# Shaping a minibinder against a bacterial LuxR-type domain

A lone phenylalanine sits near the end of our target's first helix, just ahead of a proline-rich loop. The target is a bacterial HTH luxR-type domain-containing protein, and our starting design is a 93-residue minibinder. Every effect we discuss comes from a model's assessment of a predicted interface, so structures and outcomes alike are computed, not measured.

Target sequence: MSPEIARKVVELFRRNPPPVPLEEALTQQEIHLLRLIAEGCSYQVAGDQLKISINTVRNYIRNIYEKLQVHTKSAAVSKAMRAGLLRL

Starting design: SLGISALVFYKDGSSESLDGDELLEILNATPKKLIEEVYQEVKGSMPNISELQLKMIIALLVVAVETGKIKKIIFQYEDDNGREWVWIVNIDQ

Backbone model:
């Protein structure tokens, strides 16, 4: 039991990509979307500019907030600027 | 603060955030022999992580493996220089 659990946990370290700095955690599309939102674009306008659906925009926003561990637009923008992800 | 947090995604679609105090509670509830066994295998594998932070990660991963209810965890930790790191762990593969 314990040796099997230990082995499975160790394997999680081996098979998952290693940690990355926060400033590298967002994809380029996620950074583009966050920049557009920070500049005041609606989700619809941002989706049009990125050539993605509004549902995809919502998924990207959720992923951004999860990766930054924030709950608001202002917190997301502030944290991204401090981490060097955004230059406004 | 312990400079670490986790966002846990359950297979049922729910999620929850755990702060450093909650991760420490999980560590304290996990058998020390199991923590040490994994730690010896994985120490040095993660950039600039403290021993305590790594053991807290290990403890939550033990819970994930034992319960079978978690599909993904996003860890975030702060190193000694104030730099933040993100580790995305998919549990079932």
């Amino acid at each position: 039991m314990s040796p099997e659990i230990a082995r499975k946990v160790v394997e999680l370290f081996r098979r998952n990509p290693p940690p990355v700095p926060l400033e590298e955690a967002l994809t380029q599309q996620e950074i583009h979307l966050l920049r557009l939102i920070a500049e005041g674009c609606s989700y619809q306008v941002a989706g049009d500019q990125l050539k993605i659906s509004i549902n995809t925009v919502r998924n990207y926003i959720r992923n951004i907030y999860e990766k930054l561990q924030v709950h608001t637009k202002s917190a997301a923008v502030s944290k991204a600027m401090r981490a060097g992800l955004l230059r406004l | 603060s312990l400079g670490i947090s986790a966002l846990v995604f359950y297979k049922d679609g729910s999620s929850e955030s755990l702060d450093g105090d909650e991760l420490l509670e999980i560590l304290n509830a996990t058998p020390k022999k199991l923590i040490e066994e994994v730690y010896q295998e994985v120490k040095g594998s993660m950039p600039n992580i403290s021993e305590l932070q790594l053991k807290m990660i290990i403890a939550l991963l033990v819970v994930a493996v034992e319960t079978g209810k978690i599909k993904k965890i996003i860890f975030q930790y702060e190193d000694d220089n104030g730099r933040e790191w993100v580790w995305i762990v998919n549990i079932d593969q």

That phenylalanine is the target's Phe13. The binder's second and third helices gather around it and its neighbors Val9 and Val10. The binder's fourth strand pairs with the target's backbone at Val20 and Leu22, while its first and third strands reach the target's Glu66 and Gln69. In each trial we make substitutions in the binder and compare the result with the reference, the best design so far.

## Trial 1: Pro47 to Leu, Val65 to Tyr, Asn90 to Arg

Predicted binding is essentially unchanged. Tyr65, on the third helix, trades the target's Ile5 for Leu12, while Leu47 gives up the proline's contact with target Pro19. Arg90 keeps the hydrogen bond to target Asn16, which uses the binder's backbone and needs no particular side chain.

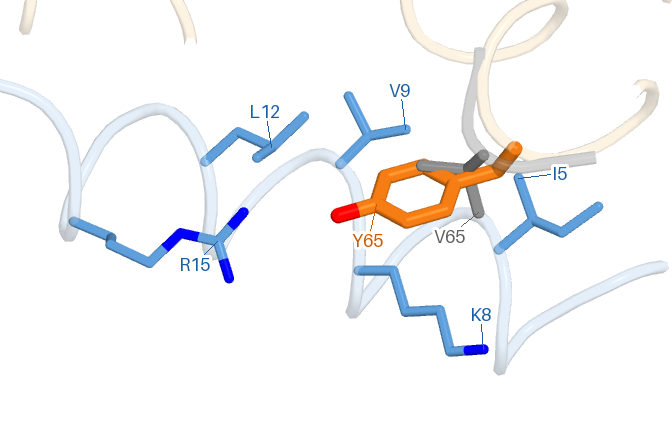
Val65 to Tyr beside target Ile5, Lys8, Val9 and Leu12, with the old side chain gray, the new one orange and the target's residues blue. Each close-up shows one of several predicted models, with close polar atoms joined by dashes; the discussion ignores those that don't recur across predictions.

## Trial 2: Gln76 to Ile, Arg83 to Leu, Gln93 to Glu

The calculation has no real preference here. Gln76 only grazes the target, and Ile76 finds no lasting partner. Leu83 loses the arginine's contact with target Pro21 and its salt bridge to Glu23, and Glu93 loses a backbone hydrogen bond to target Arg15. These interactions appear dispensable.

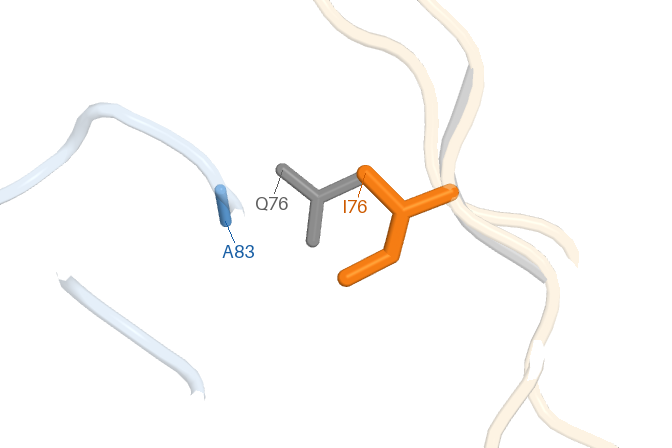
Gln76 to Ile with target Ala83, the old binder laid onto the new pose.

## Trial 3: Glu37 to Lys, Ile57 to Val

This pair is expected to bind about as well as the reference. Position 37, on the second helix, rests against the target's Ala6 with either charge. Val57, on the third helix, meets target Phe13 more consistently than the isoleucine does, without evident benefit.

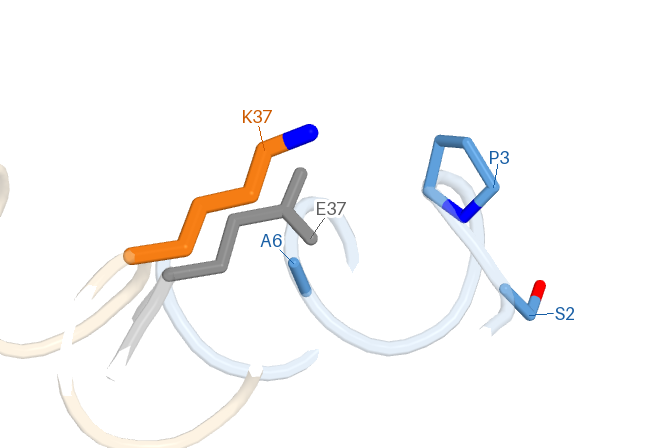
Glu37 to Lys near target Ser2, Pro3 and Ala6.

## Trial 4: Glu84 to Leu

This substitution is predicted to improve binding, and it gives us a new reference. Glu84, on the fourth strand, forms a salt bridge with the target's Lys79. Leucine gives that up, keeps the backbone pairing and side-chain contact with target Leu22, and lies against Lys79 and Arg82. The binder's Gln76 also gains hydrogen bonds to the target's backbone at Lys67 and Leu68.

Why might leucine suit a positively charged patch? Lysine and arginine have long hydrocarbon stems, and covering them may be worth more than an ion pair that competes with water.

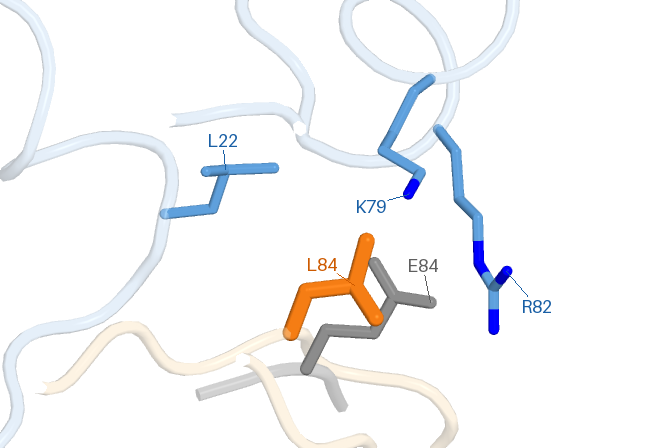
Glu84 to Leu among target Leu22, Lys79 and Arg82.

## Trial 5: Leu7 to Gln, Arg83 to Ala

The predicted effect is negative, so we keep the reference. Leu7, on the first strand, leans on the target's Glu66, whereas glutamine only brushes Glu66 and Gln69. Ala83 loses target Pro21 and Glu23. Those same losses are tolerated in trial 2, which makes position 7 the likelier cause, though neither substitution is tested alone.

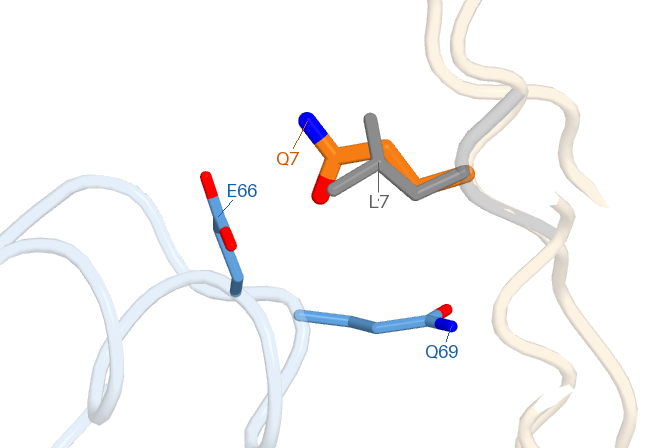
Leu7 to Gln beside target Glu66 and Gln69.

## Trial 6: Leu61 to Gly, Val65 to Met

The design is predicted to bind neither better nor worse. Glycine removes most of the third helix's contact at position 61, where leucine touches the target's Val9, Leu12 and Phe13. However, Met65 extends to Leu12, as do the binder's Trp87 and Ile91, and Ile57 meets Phe13. The neighbors may be compensating.

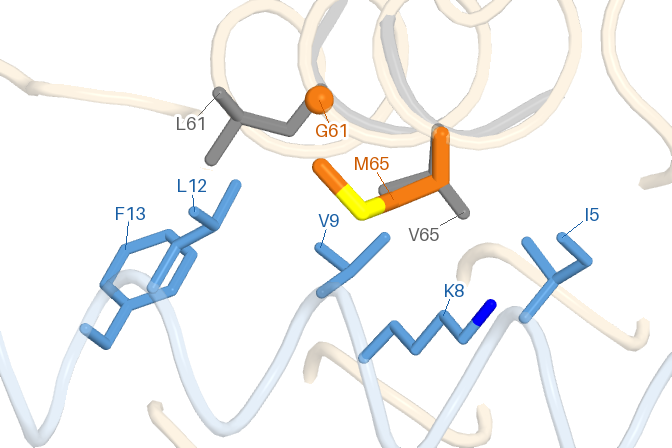
Val65 to Met and Leu61 to Gly facing target Ile5, Lys8, Val9, Leu12 and Phe13.

## Trial 7: Glu41 to Pro, Ile74 to Glu

This variant is expected to be a weaker binder, and we set it aside. Pro41 still touches the target's Val10, and Glu74 retains the backbone hydrogen bond to target Gln69, but the binder's Phe9, Glu37 and Val65 lose packing contacts. Proline may distort the second helix, and the new carboxylate on the third strand may repel target Glu66. We cannot separate the two.

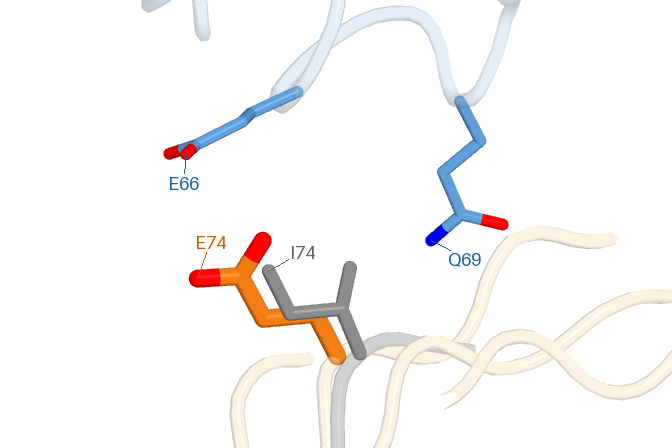
Ile74 to Glu near target Glu66 and Gln69.

## Trial 8: Glu37 to Val, Ile91 to Val

We see no appreciable change in predicted binding. The shorter Val37 hardly reaches the target's Ala6. Val91, in the binder's tail, preserves the backbone hydrogen bond to target Arg15.

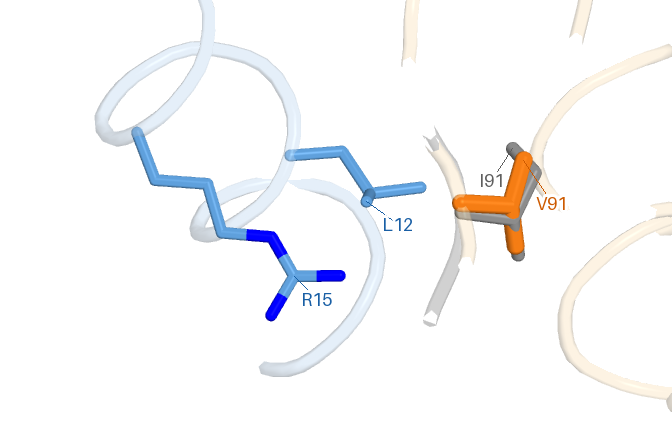
Ile91 to Val near target Leu12 and Arg15.

## Trial 9: Ser45 to Arg

The predicted effect is neutral. Serine, in the loop after the second helix, only skims the target's Phe13. Arginine lies against Phe13 and Arg14 and hydrogen-bonds to the Phe13 backbone. It also brings a positive charge close to Arg14, which may cancel the gain.

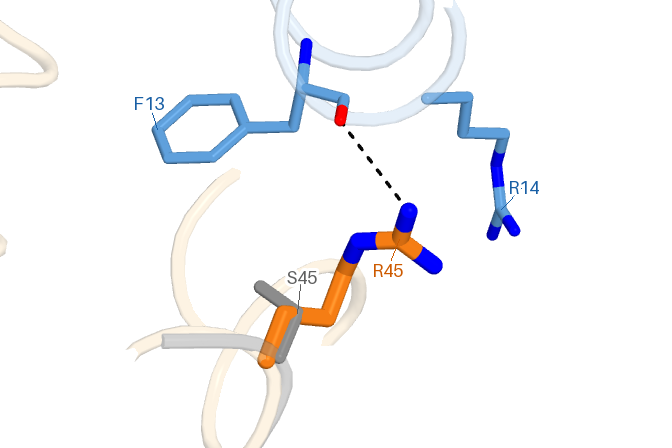
Ser45 to Arg beside target Phe13 and Arg14.

## Trial 10: Asp92 to Asn

The calculation places this variant level with the reference. Asp92 has only fleeting contact with the target's Arg15, while Asn92 makes a backbone hydrogen bond to it. Such a bond, at the end of a chain, may be too exposed to matter.

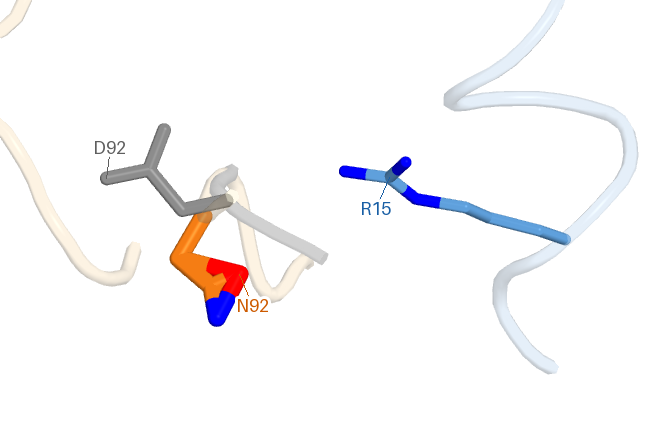
Asp92 to Asn beside target Arg15.

## Trial 11: Val42 to Ile, Ile57 to Val

Binding is predicted to stay much the same. Ile42, on the second helix, touches the target's Val10 and Phe13 just as valine does, and Val57 again settles against Phe13. Moving a methyl group around this hydrophobic cluster seems to matter little.

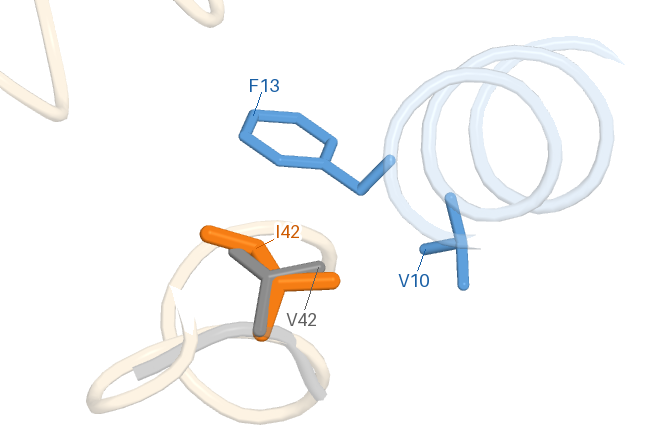
Val42 to Ile against target Val10 and Phe13.

## Trial 12: Ser45 to Arg, Gln76 to Leu

This design is predicted to bind better and becomes the reference, carrying both substitutions. On the third strand, Gln76 hydrogen-bonds to the target's Lys79 and to the backbone of Lys67 and Leu68. Leucine replaces those bonds with packing against Leu68, Gln69 and Lys79, and the binder's Ala6 gains a backbone hydrogen bond to Gln69. Arg45 again sits near target Arg14.

Since Arg45 alone is neutral in trial 9, Leu76 probably drives the gain. Hydrophobicity may not suffice, though: Ile76 makes no lasting contact in trial 2, so shape or the presence of Leu84 may matter too.

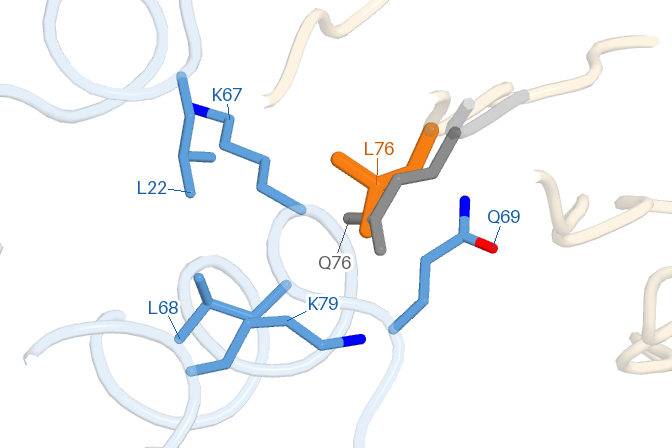
Gln76 to Leu among target Leu22, Lys67, Leu68, Gln69 and Lys79.

## Trial 13: Val89 to Met

Predicted binding holds steady. Valine, on the fourth strand, has only slight contact here with the target's Leu12 and Asn16, and the longer methionine reaches both. The contacts do not explain why this brings no gain.

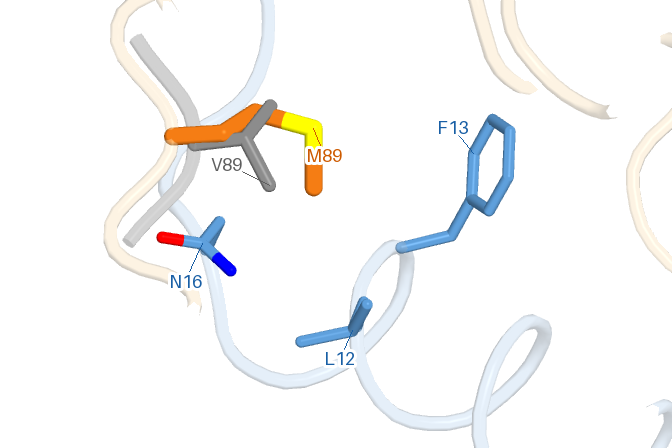
Val89 to Met near target Leu12, Phe13 and Asn16.

## Trial 14: Thr30 to Ile, Val89 to Met

The calculation is indifferent to this pair. Loop position 30 stays clear of the target with either side chain. Met89 repeats its contacts with target Leu12 and Asn16, while the binder's Val38 loses touch with target Val10.

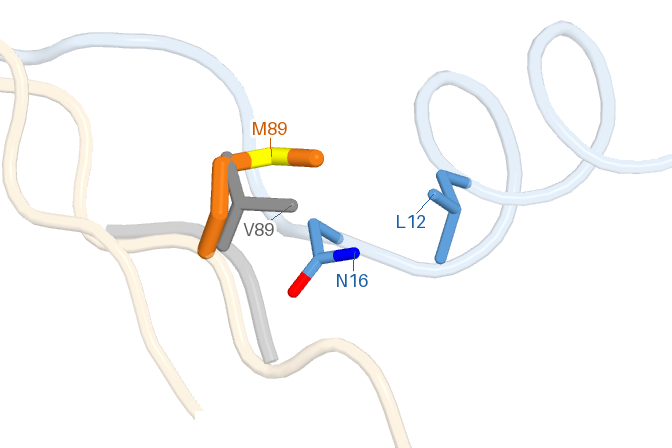
Val89 to Met beside target Leu12 and Asn16.

## Trial 15: Leu7 to Phe, Ile74 to Thr, Trp87 to Tyr

The combination is favored by the calculation, and all three substitutions enter the reference. Where Leu7 touches only the target's Glu66, the phenylalanine also spans Gln69 and His71, and its backbone hydrogen-bonds to Gln69. Thr74 keeps its own backbone bond to Gln69 and adds a hydrogen bond to target Glu66. Nearby, the binder's Lys72 gains a salt bridge to that glutamate, and its Ser17 a hydrogen bond to His71.

Tyr87, on the fourth strand, preserves the contacts with target Phe13, Pro18 and Pro19 but loses the tryptophan's hydrogen bond to the Pro17 backbone. A better fit around target Glu66 is a plausible explanation, but no single substitution can claim the credit.

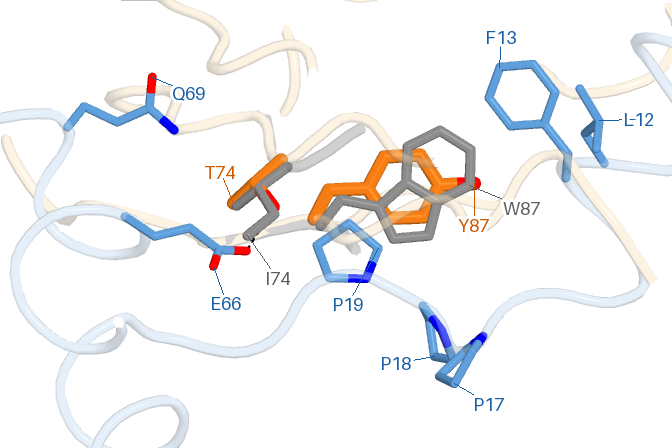
Trp87 to Tyr and Ile74 to Thr with target Phe13, Pro18, Pro19, Glu66 and Gln69.

## Trial 16: Glu37 to Phe, Asp92 to Leu

We expect binding comparable to the reference. Phe37 keeps the target's Ala6 and adds Met1, while the binder's Leu34 loses target Ile5. Leu92, like the aspartate, scarcely meets target Arg15. Position 37 again looks permissive.

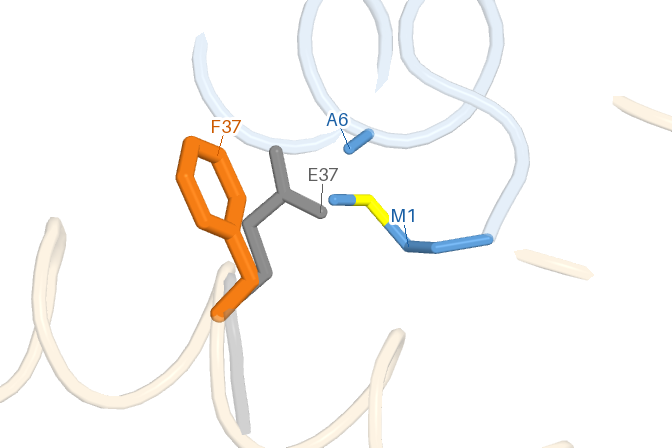
Glu37 to Phe beside target Met1 and Ala6.

## Trial 17: Pro31 to Leu, Glu41 to Tyr

Neither gain nor loss is predicted. Leu31 just reaches the target's Met1, where proline has no contact. Tyr41 stays against target Val10 but gives up the salt bridge to Arg14. The binder's Arg45 is also no longer close to Arg14, so lost attraction and relieved repulsion may balance.

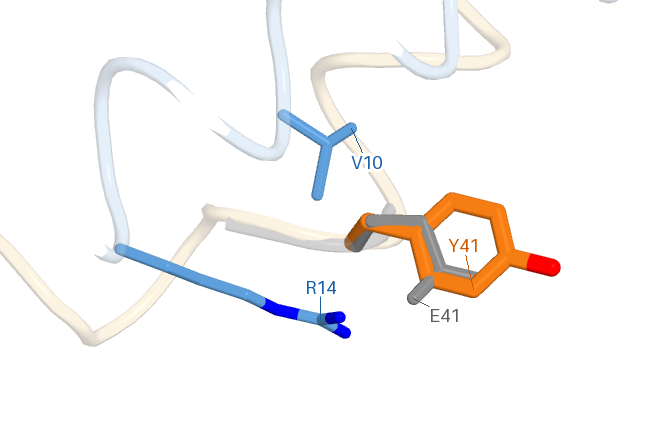
Glu41 to Tyr beside target Val10 and Arg14.

## Trial 18: Leu61 to Lys, Ile91 to Leu

The predicted effect is negligible, and the reference stands. Lys61 still touches the target's Val9 and Phe13, presumably through its hydrocarbon stem, but loses Leu12. Leu91 picks up Leu12 while dropping the backbone bond to target Arg15, and the binder's Tyr87 loses Phe13.

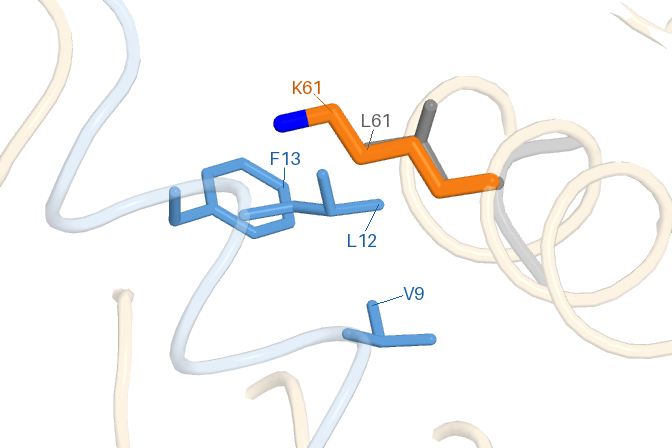
Leu61 to Lys facing target Val9, Leu12 and Phe13.

## What this target wants from a binder

The best design is that of trial 15, and it is predicted to bind far better than the start, with a confidently modelled interface. It carries Leu7 to Phe, Ser45 to Arg, Ile74 to Thr, Gln76 to Leu, Glu84 to Leu and Trp87 to Tyr.

Final design: SLGISAFVFYKDGSSESLDGDELLEILNATPKKLIEEVYQEVKGRMPNISELQLKMIIALLVVAVETGKIKKITFLYEDDNGRLWVYIVNIDQ

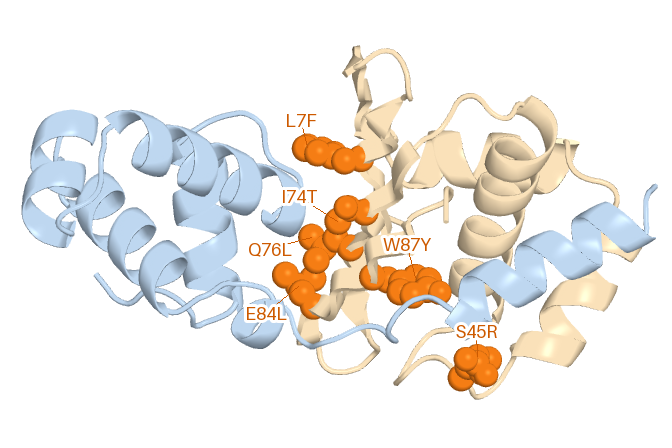
The final complex, with the target pale blue, the binder pale orange and the side chains that differ from the start as orange spheres.

The predictions favor a binder that keeps the target's Phe13 and nearby valines covered with hydrophobic side chains, here Val38, Val42, Met46, Leu54, Ile58 and Leu61, with an aromatic at 87. They also retain the backbone pairing of binder positions 84 and 86 with target Leu22 and Val20. Remodelling around the target's first helix brings no clear predicted gain, nor does changing the binder's tail.

The predicted gains center on the binder's sheet. Leucine is favored at 84, and probably at 76, against the target's Leu22, Leu68 and Lys79, even at the cost of a salt bridge or hydrogen bonds. Around target Glu66 and Gln69, the predictions favor a large hydrophobic residue at 7 and a small hydrogen-bond donor at 74, although these are tested only as part of a group. With the same caution, they argue against glutamine at 7, a negative charge at 74 beside the target's Glu66, and proline within the helix at 41.